# Fitting a minibinder to an arrestin-like domain

The binder covers a patch of strands and adjoining loops, with both charged and nonpolar side chains, on an arrestin-like N-terminal domain-containing protein from Posidoniimonas. It is a 77-residue minibinder that meets this surface mainly through helices 1 and 4.

Target sequence: MTQLSSNPTAPLEPDVVIRFADSRRELDAGETLSASVSVLNADQLECRSAEVSVVWRTVGKGDEDLEVHFFERLLGDAAAFAEPYLIEATLPDSPLSYDGVSVKICWSVRLRLSLGGYRTHVTEAPFRLGAVGAPQAKAPA

Starting binder sequence: SYRKKALEILEFALEGAGDKKDPKKFIKALEKIKKKSKSREELRENFEKARKSFGLTEYISEEILEDLVFIFNNLSR

Structure prediction before any mutation:
Amino acid sequence: MTQLSSNPTAPLEPDVVIRFADSRRELDAGETLSASVSVLNADQLECRSAEVSVVWRTVGKGDEDLEVHFFERLLGDAAAFAEPYLIEATLPDSPLSYDGVSVKICWSVRLRLSLGGYRTHVTEAPFRLGAVGAPQAKAPA
Amino acid sequence: SYRKKALEILEFALEGAGDKKDPKKFIKALEKIKKKSKSREELRENFEKARKSFGLTEYISEEILEDLVFIFNNLSR
């Protein structure tokens, strides 16, 4: 995307940071996801509302299907992002993240901002949802 | 849904087979197998048998078959 740096009134791009607790991007089925959403230049944006969600999508040889597991709509002062917005969402047992040859299952935390001038912005932070995770058997010596 | 995603996968995999291979008929067979199967292993075994029975082995690789097993086992109807 070419930046419009020669236009002094060009719309600013939102500076979104999505942080996972303990910086973990590999989470277990049934675990509670904890994340924060920050919009670092929010005071320079006309953010009217926001949607924070935990989604998964199918990616592959067809239409991308998106499914919403967790959703919160932010209005008024919450949409100003004066402070990071915190979410917690208990993750399901399925579908697990999957990296197949004809289909992938991709999980993410998603922010959608509704801005002035009928603009929208979407940021996604991917994570992996796995089976209860580290191998149950002890590693051999 | 697994039916919709399976159709998309199979339409791509069978694109070179022309009109003689019907993905919807194969999907119906897979759905019957899903209802009868009690484990992922049984599902995989019976999907493999169905692939052979329908004469689809040269179009549906082992990797594509595993993707079909995954979506039937992990996505909702």
């Amino acid at each position: 995307m070419t930046q419009l740096s020669s236009n002094p009134t060009a719309p600013l791009e939102p500076d979104v940071v999505i942080r996972f607790a303990d910086s973990r991007r590999e989470l277990d089925a049934g675990e509670t996801l904890s994340a924060s959403v920050s919009v670092l230049n929010a005071d320079q944006l006309e953010c009217r509302s926001a949607e924070v969600s935990v989604v998964w999508r199918t990616v592959g040889k067809g239409d991308e299907d998106l499914e919403v597991h967790f959703f919160e709509r932010l209005l008024g002062d919450a949409a100003a992002f004066a402070e990071p917005y915190l979410i917690e969402a208990t993750l399901p047992d399925s579908p697990l993240s999957y990296d197949g040859v004809s289909v992938k299952i991709c999980w993410s935390v998603r922010l959608r901002l509704s801005l002035g001038g009928y603009r929208t912005h979407v940021t996604e932070a991917p994570f992996r949802l796995g089976a209860v995770g580290a191998p149950q058997a002890k590693a051999p010596a | 849904s697994y039916r919709k995603k399976a159709l998309e996968i199979l339409e791509f995999a069978l694109e070179g087979a022309g009109d003689k291979k019907d993905p919807k008929k194969f999907i119906k067979a897979l759905e019957k197998i899903k209802k009868k199967s009690k484990s992922r292993e049984e599902l995989r075994e019976n999907f493999e048998k169905a692939r052979k029975s329908f004469g689809l082995t040269e179009y549906i690789s082992e990797e594509i078959l595993e993707d079909l097993v995954f979506i039937f086992n992990n996505l909702s109807r």

Every structure described here, and every gain, loss or tie, is computed rather than measured. Each trial makes one or more substitutions in the current lead, meaning the best binder design up to that point.

## Trial 1

Do K5R and L7R together compromise predicted binding relative to the starting design?

Prediction: No, the variant roughly matches it. On helix 1, R5 keeps the lysine's salt bridge to target D65 and hydrogen bond to the target D63 backbone. It loses the hydrogen bond to target T58 and the contact with target V103, which binder I71 now meets. Position 7 has no lasting contact in either form. The starting design remains the current lead.

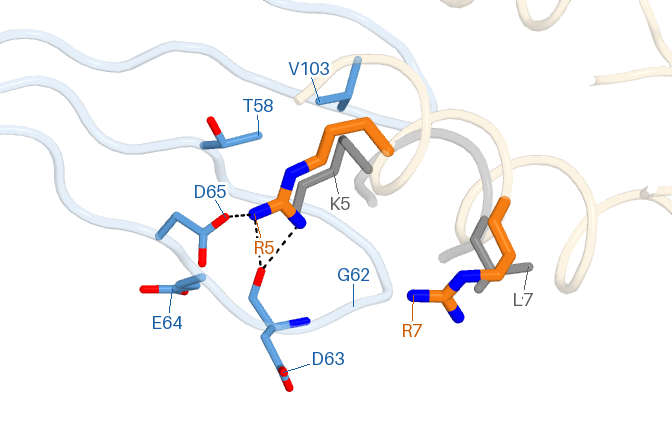
K5R and L7R with target T58, D63, D65 and V103, showing old side chains in gray, new ones in orange and target residues in blue. The close-ups each come from a single predicted structure, whose polar contacts are dashed; the description keeps to bonds found in a majority of the models.

## Trial 2

Is the E63A and I64Y variant expected to be affinity-enhancing, affinity-reducing or neutral?

Prediction: Neutral. On helix 4, alanine touches target V101 as the glutamate does. Y64 rests against target V101 and S102, whereas isoleucine only grazes V101. The added contact brings no evident benefit, and neither substitution is kept.

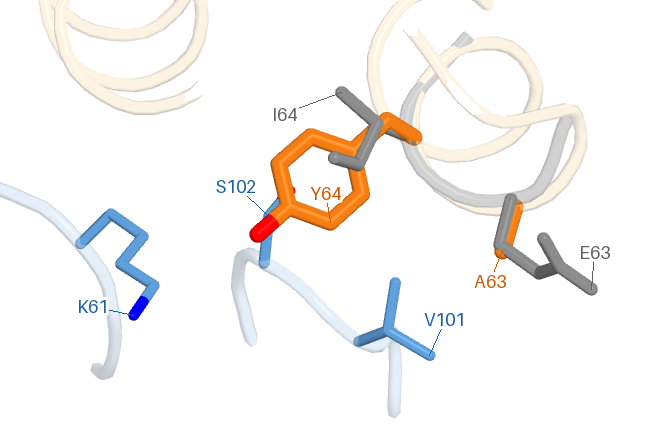
I64Y and E63A with target K61, V101 and S102.

## Trial 3

Would F12K be a step backward for this binder?

Prediction: Yes, modelled binding worsens. Both side chains reach from helix 1 to target K61, but lysine puts a positive charge beside another positive charge. Repulsion is a likely cause, and F12 stays.

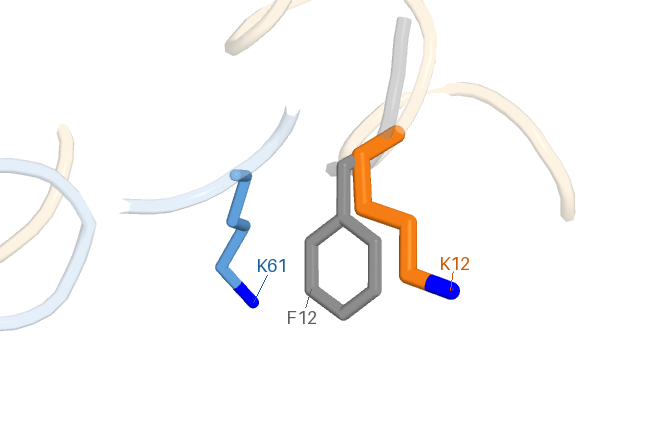
F12K with target K61.

## Trial 4

Does F70L compromise predicted binding relative to the current lead?

Prediction: Yes, severely. Like phenylalanine, leucine on helix 4 contacts target Y98 and I105, so the local contacts do not explain the drop. Elsewhere, binder I71 gains contact with target V103, while binder K4 loses its salt bridge to target D65 and binder K5 lets go of target T58. The binder may be sitting differently. F70L is discarded.

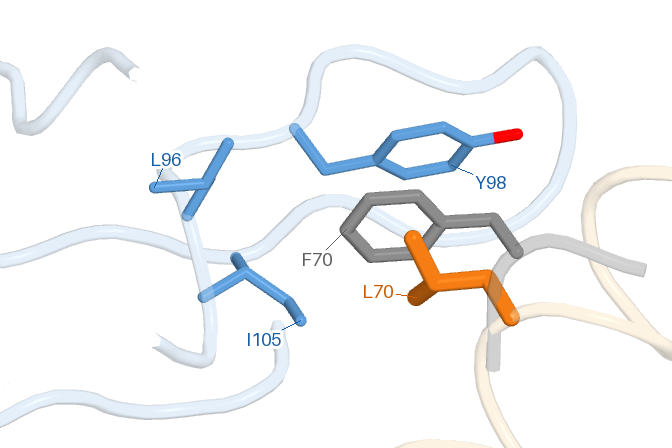
F70L with target L96, Y98 and I105.

## Trial 5

How would you classify the computed effect of I9F with F12W: affinity-enhancing, affinity-reducing or neutral?

Prediction: Strongly affinity-reducing. In the current lead, I9 lies against target S102 and V103, and F12 against target K61. The variant cannot be placed reliably on the target, so its contacts are unknown. The larger side chains may crowd helix 1's face, but neither can be blamed alone. Both are dropped.

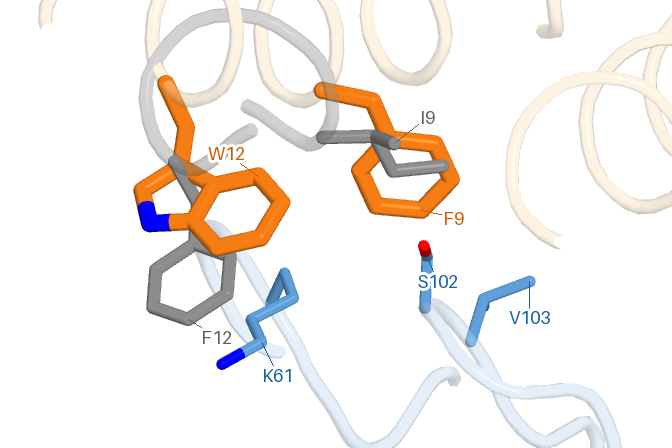
I9F and F12W with target K61, S102 and V103.

## Trial 6

Would E8M with D67N set this binder back?

Prediction: Yes, computed binding worsens greatly, and the variant's position on the target is uncertain. In the current lead, E8 touches target G62 near the like-charged target D63. Binder D67 hydrogen-bonds to target Y98 and S102 and to the backbone of target V101 and S102. Asparagine replaces an accepting oxygen with a donor group and removes the charge, which could disrupt that network, although E8M may also contribute. Neither is kept.

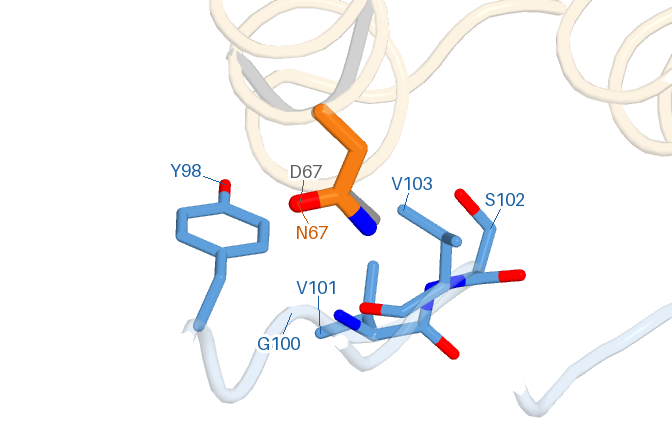
D67N, with the variant laid onto the earlier design's pose, beside target Y98, G100, V101, S102 and V103.

## Trial 7

Do F12Y and E63L compromise modelled binding relative to the current lead?

Prediction: No, they about match it. Tyrosine preserves an aromatic ring against target K61, and leucine takes over the glutamate's contact with target V101. Together with trial 2, this suggests that binder position 63 is tolerant. The current lead is unchanged.

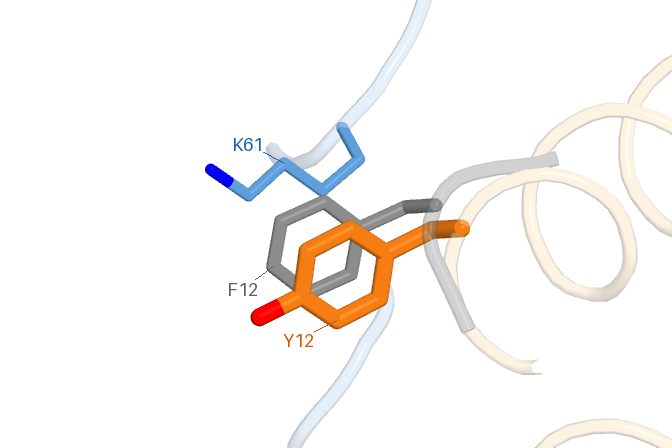
F12Y with target K61.

## Trial 8

Is N74Q predicted to enhance affinity, reduce it or leave it alone?

Prediction: It enhances computed affinity. Near the end of helix 4, asparagine only brushes target S94, P95 and L96. Glutamine, one methylene longer, settles against P95 and hydrogen-bonds to the L96 backbone, so the extra reach probably accounts for the gain. Binder I71 also meets target V103, while binder K5 loses its salt bridge to target D65. This variant becomes the current lead.

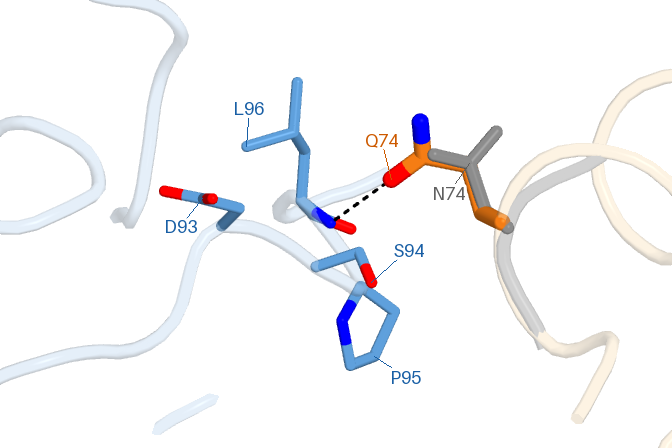
N74Q with target D93, S94, P95 and L96.

## Trial 9

Would K5R alone be a step backward for the current lead?

Prediction: No, more like standing still. Arginine forms a salt bridge with target D65 and keeps the hydrogen bond to the target D63 backbone. It gives up hydrogen bonds to target T58 and the K61 backbone, along with contact with target V103. These changes seem to cancel, and K5 stays.

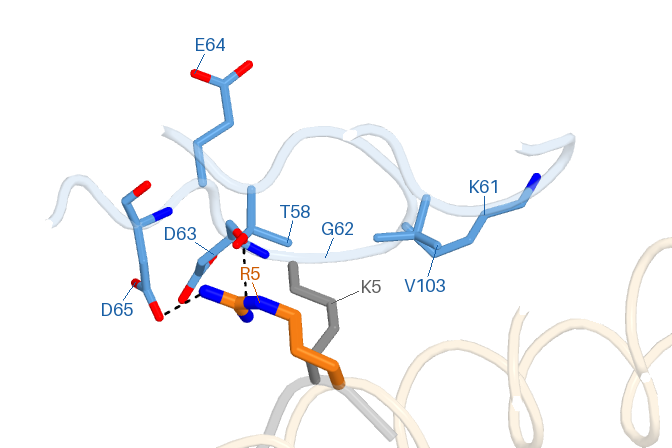
K5R with target T58, K61, D63, D65 and V103.

## Trial 10

Does I9M compromise computed binding relative to the current lead?

Prediction: Yes, it does. Both side chains contact target S102 and V103, so no lost partner explains the result. Branched isoleucine may fit this spot better than the longer, more flexible methionine. I9 is retained.

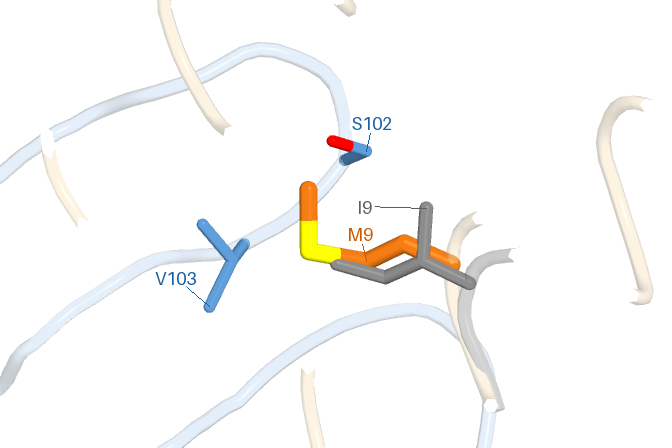
I9M with target S102 and V103.

## Trial 11

Would you expect F12M with F70L to be affinity-enhancing, affinity-reducing or neutral?

Prediction: Affinity-reducing, by a wide margin. Methionine maintains the contact with target K61, while leucine keeps target Y98 but loses target I105. F70L is the likelier culprit given trial 4, though F12M is not tested alone. Neither is carried forward.

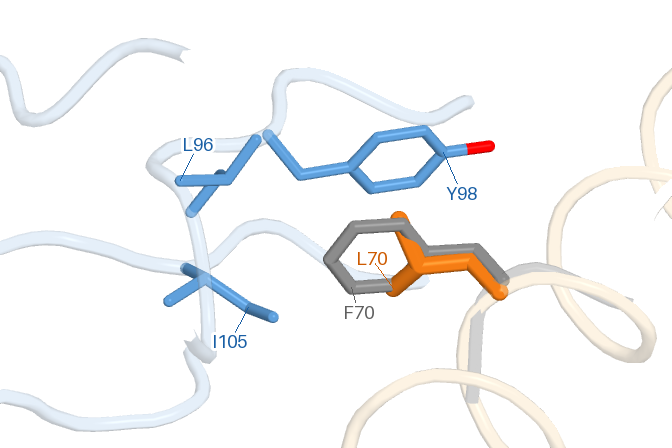
F70L with target L96, Y98 and I105.

## Trial 12

Would K20E with F70T be a step backward for this binder?

Prediction: No, a step forward. Binder position 20 lies in a loop and makes no persistent contact with the target before or after. Threonine at 70 still meets target Y98 but loses the phenylalanine's contact with target I105. The contacts do not explain the gain, and the credit cannot be divided. Both substitutions join N74Q in the current lead.

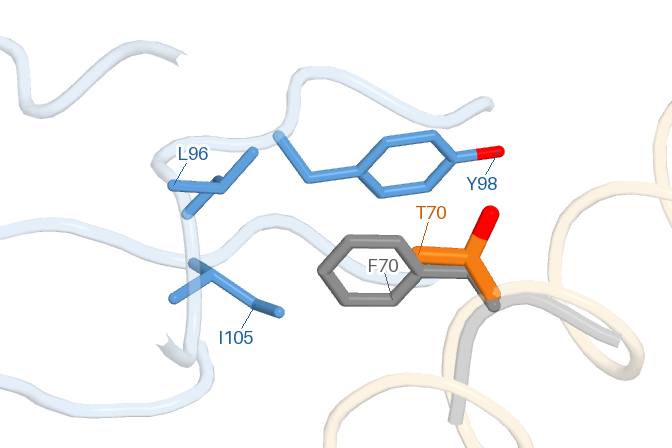
F70T with target L96, Y98 and I105.

## Trial 13

Do K5R and E66D compromise predicted binding relative to the current lead?

Prediction: No, they come out about level with it. Here arginine adds a hydrogen bond to target T58 and a salt bridge to target D65, while either acid at binder position 66 only skims target Y98. Binder L75 gains contact with target T58, and binder E8 loses target G62. The extra polar contacts yield no net advantage, so the pair is set aside.

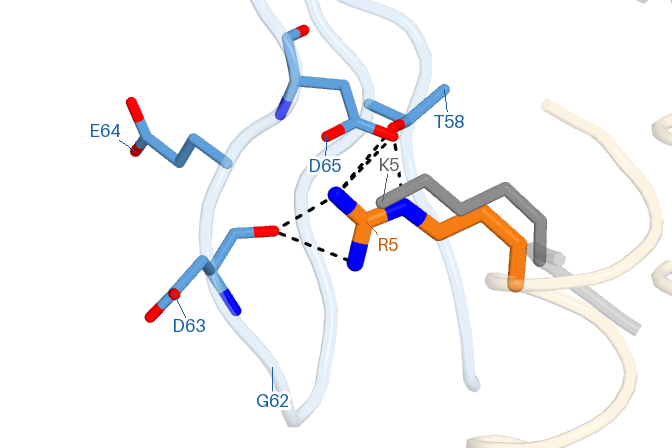
K5R with target T58, G62, D63 and D65.

## Trial 14

How would you classify the modelled effect of K21G with T70F: affinity-enhancing, affinity-reducing or neutral?

Prediction: Affinity-reducing. Phenylalanine regains target I105 alongside Y98, but binder Q74 no longer rests against target L96. Binder loop position 21 has no stable target contact either way. With trial 12, this hints that threonine suits position 70 better, although glycine could also unsettle the loop. K21 and T70 stay.

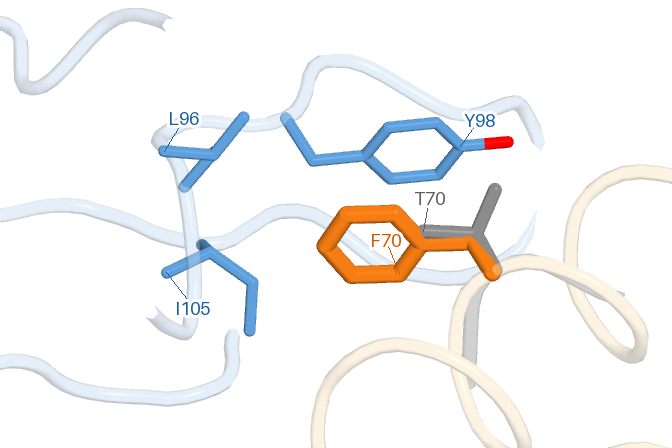
T70F with target L96, Y98 and I105.

## Trial 15

Would E66D on its own set this binder back?

Prediction: No, it leaves the binder about where it stands. Both acids on helix 4 make only glancing contact with target Y98, which probably explains why shortening the side chain matters little. E66 is retained.

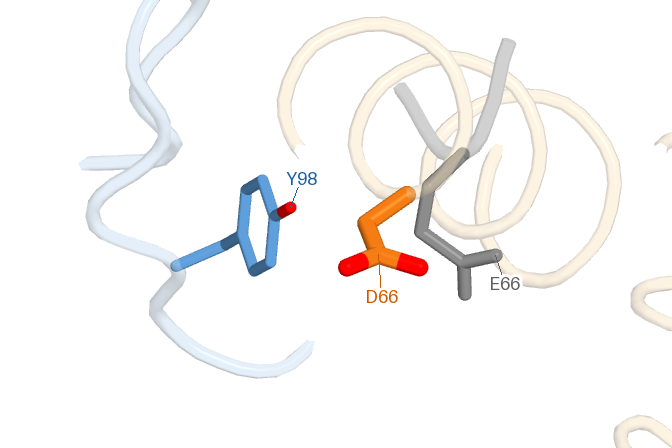
E66D with target Y98.

## Trial 16

Does K4I compromise modelled binding relative to the current lead?

Prediction: No, the two are comparable. The lysine's salt bridge from helix 1 to target D65 disappears, and isoleucine finds no regular partner. That bridge appears dispensable, as salt bridges exposed to water often are. The current lead keeps K4.

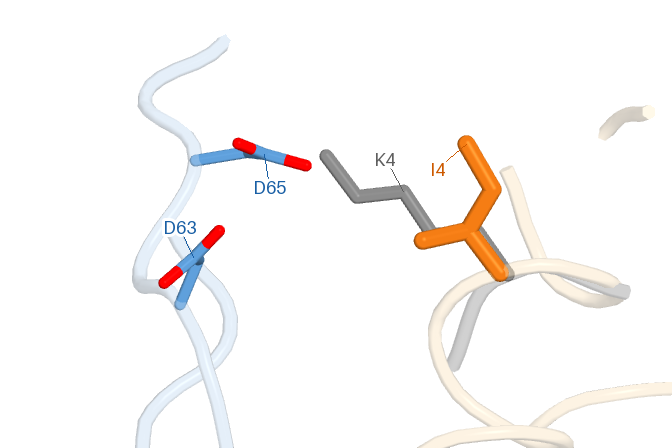
K4I with target D63 and D65.

## Trial 17

Is F12E expected to be affinity-enhancing, affinity-reducing or neutral?

Prediction: Affinity-enhancing. A salt bridge replaces the ring's contact with target K61. Charge complementarity is the likely reason, since lysine at the same position does worse than phenylalanine.

Other contacts shift too. The binder S1 backbone hydrogen-bonds to target D65, and binder K5 touches target K61 and bonds to its backbone. Binder K4, E8 and I9 lose, respectively, the salt bridge to target D65 and the packing against target G62 and V103. F12E is kept.

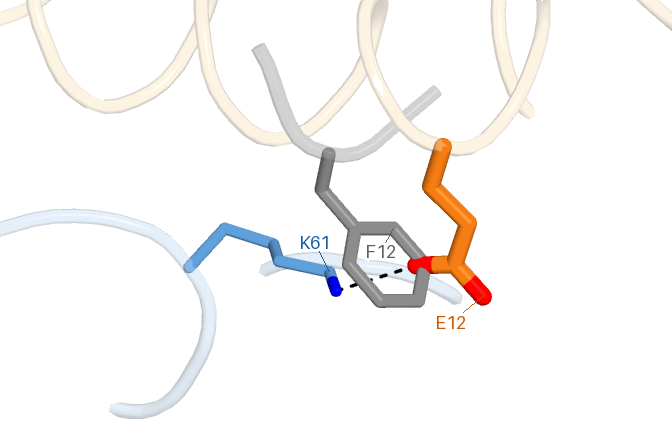
F12E with target K61.

## The final design

The best design overall carries F12E, K20E, F70T and N74Q. It is predicted to bind far better than the starting design, and its interface is modelled with confidence.

Final binder sequence: SYRKKALEILEEALEGAGDEKDPKKFIKALEKIKKKSKSREELRENFEKARKSFGLTEYISEEILEDLVTIFNQLSR

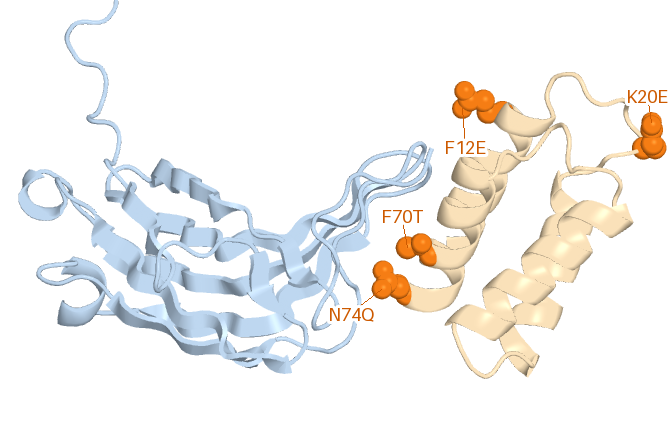
The whole final complex, with the target in pale blue, the binder in pale orange and side chains that differ from the start as orange spheres.

## What this target wants from a binder

On helix 1, the predictions favor glutamate at position 12 to pair with target K61, and isoleucine at 9 beside target S102. Either lysine or arginine serves at 5, reaching target T58 and the D63 backbone.

On helix 4, they favor glutamine at 74, long enough to bond to the target L96 backbone. They also support keeping aspartate at 67 for its hydrogen bonds to the target's Y98 to S102 loop, and small, polar threonine at 70, though both inferences rest on paired substitutions. In the final model, binder I71 supplies a nonpolar contact with target V103, and binder L75 with target W56 and T58. Binder positions 4, 63 and 66 tolerate the changes tried.

The predictions argue against lysine at 12, methionine at 9 and leucine at 70, and against the pairs I9F with F12W and E8M with D67N. On this surface, they appear to reward matched charge and suitable reach more than added bulk.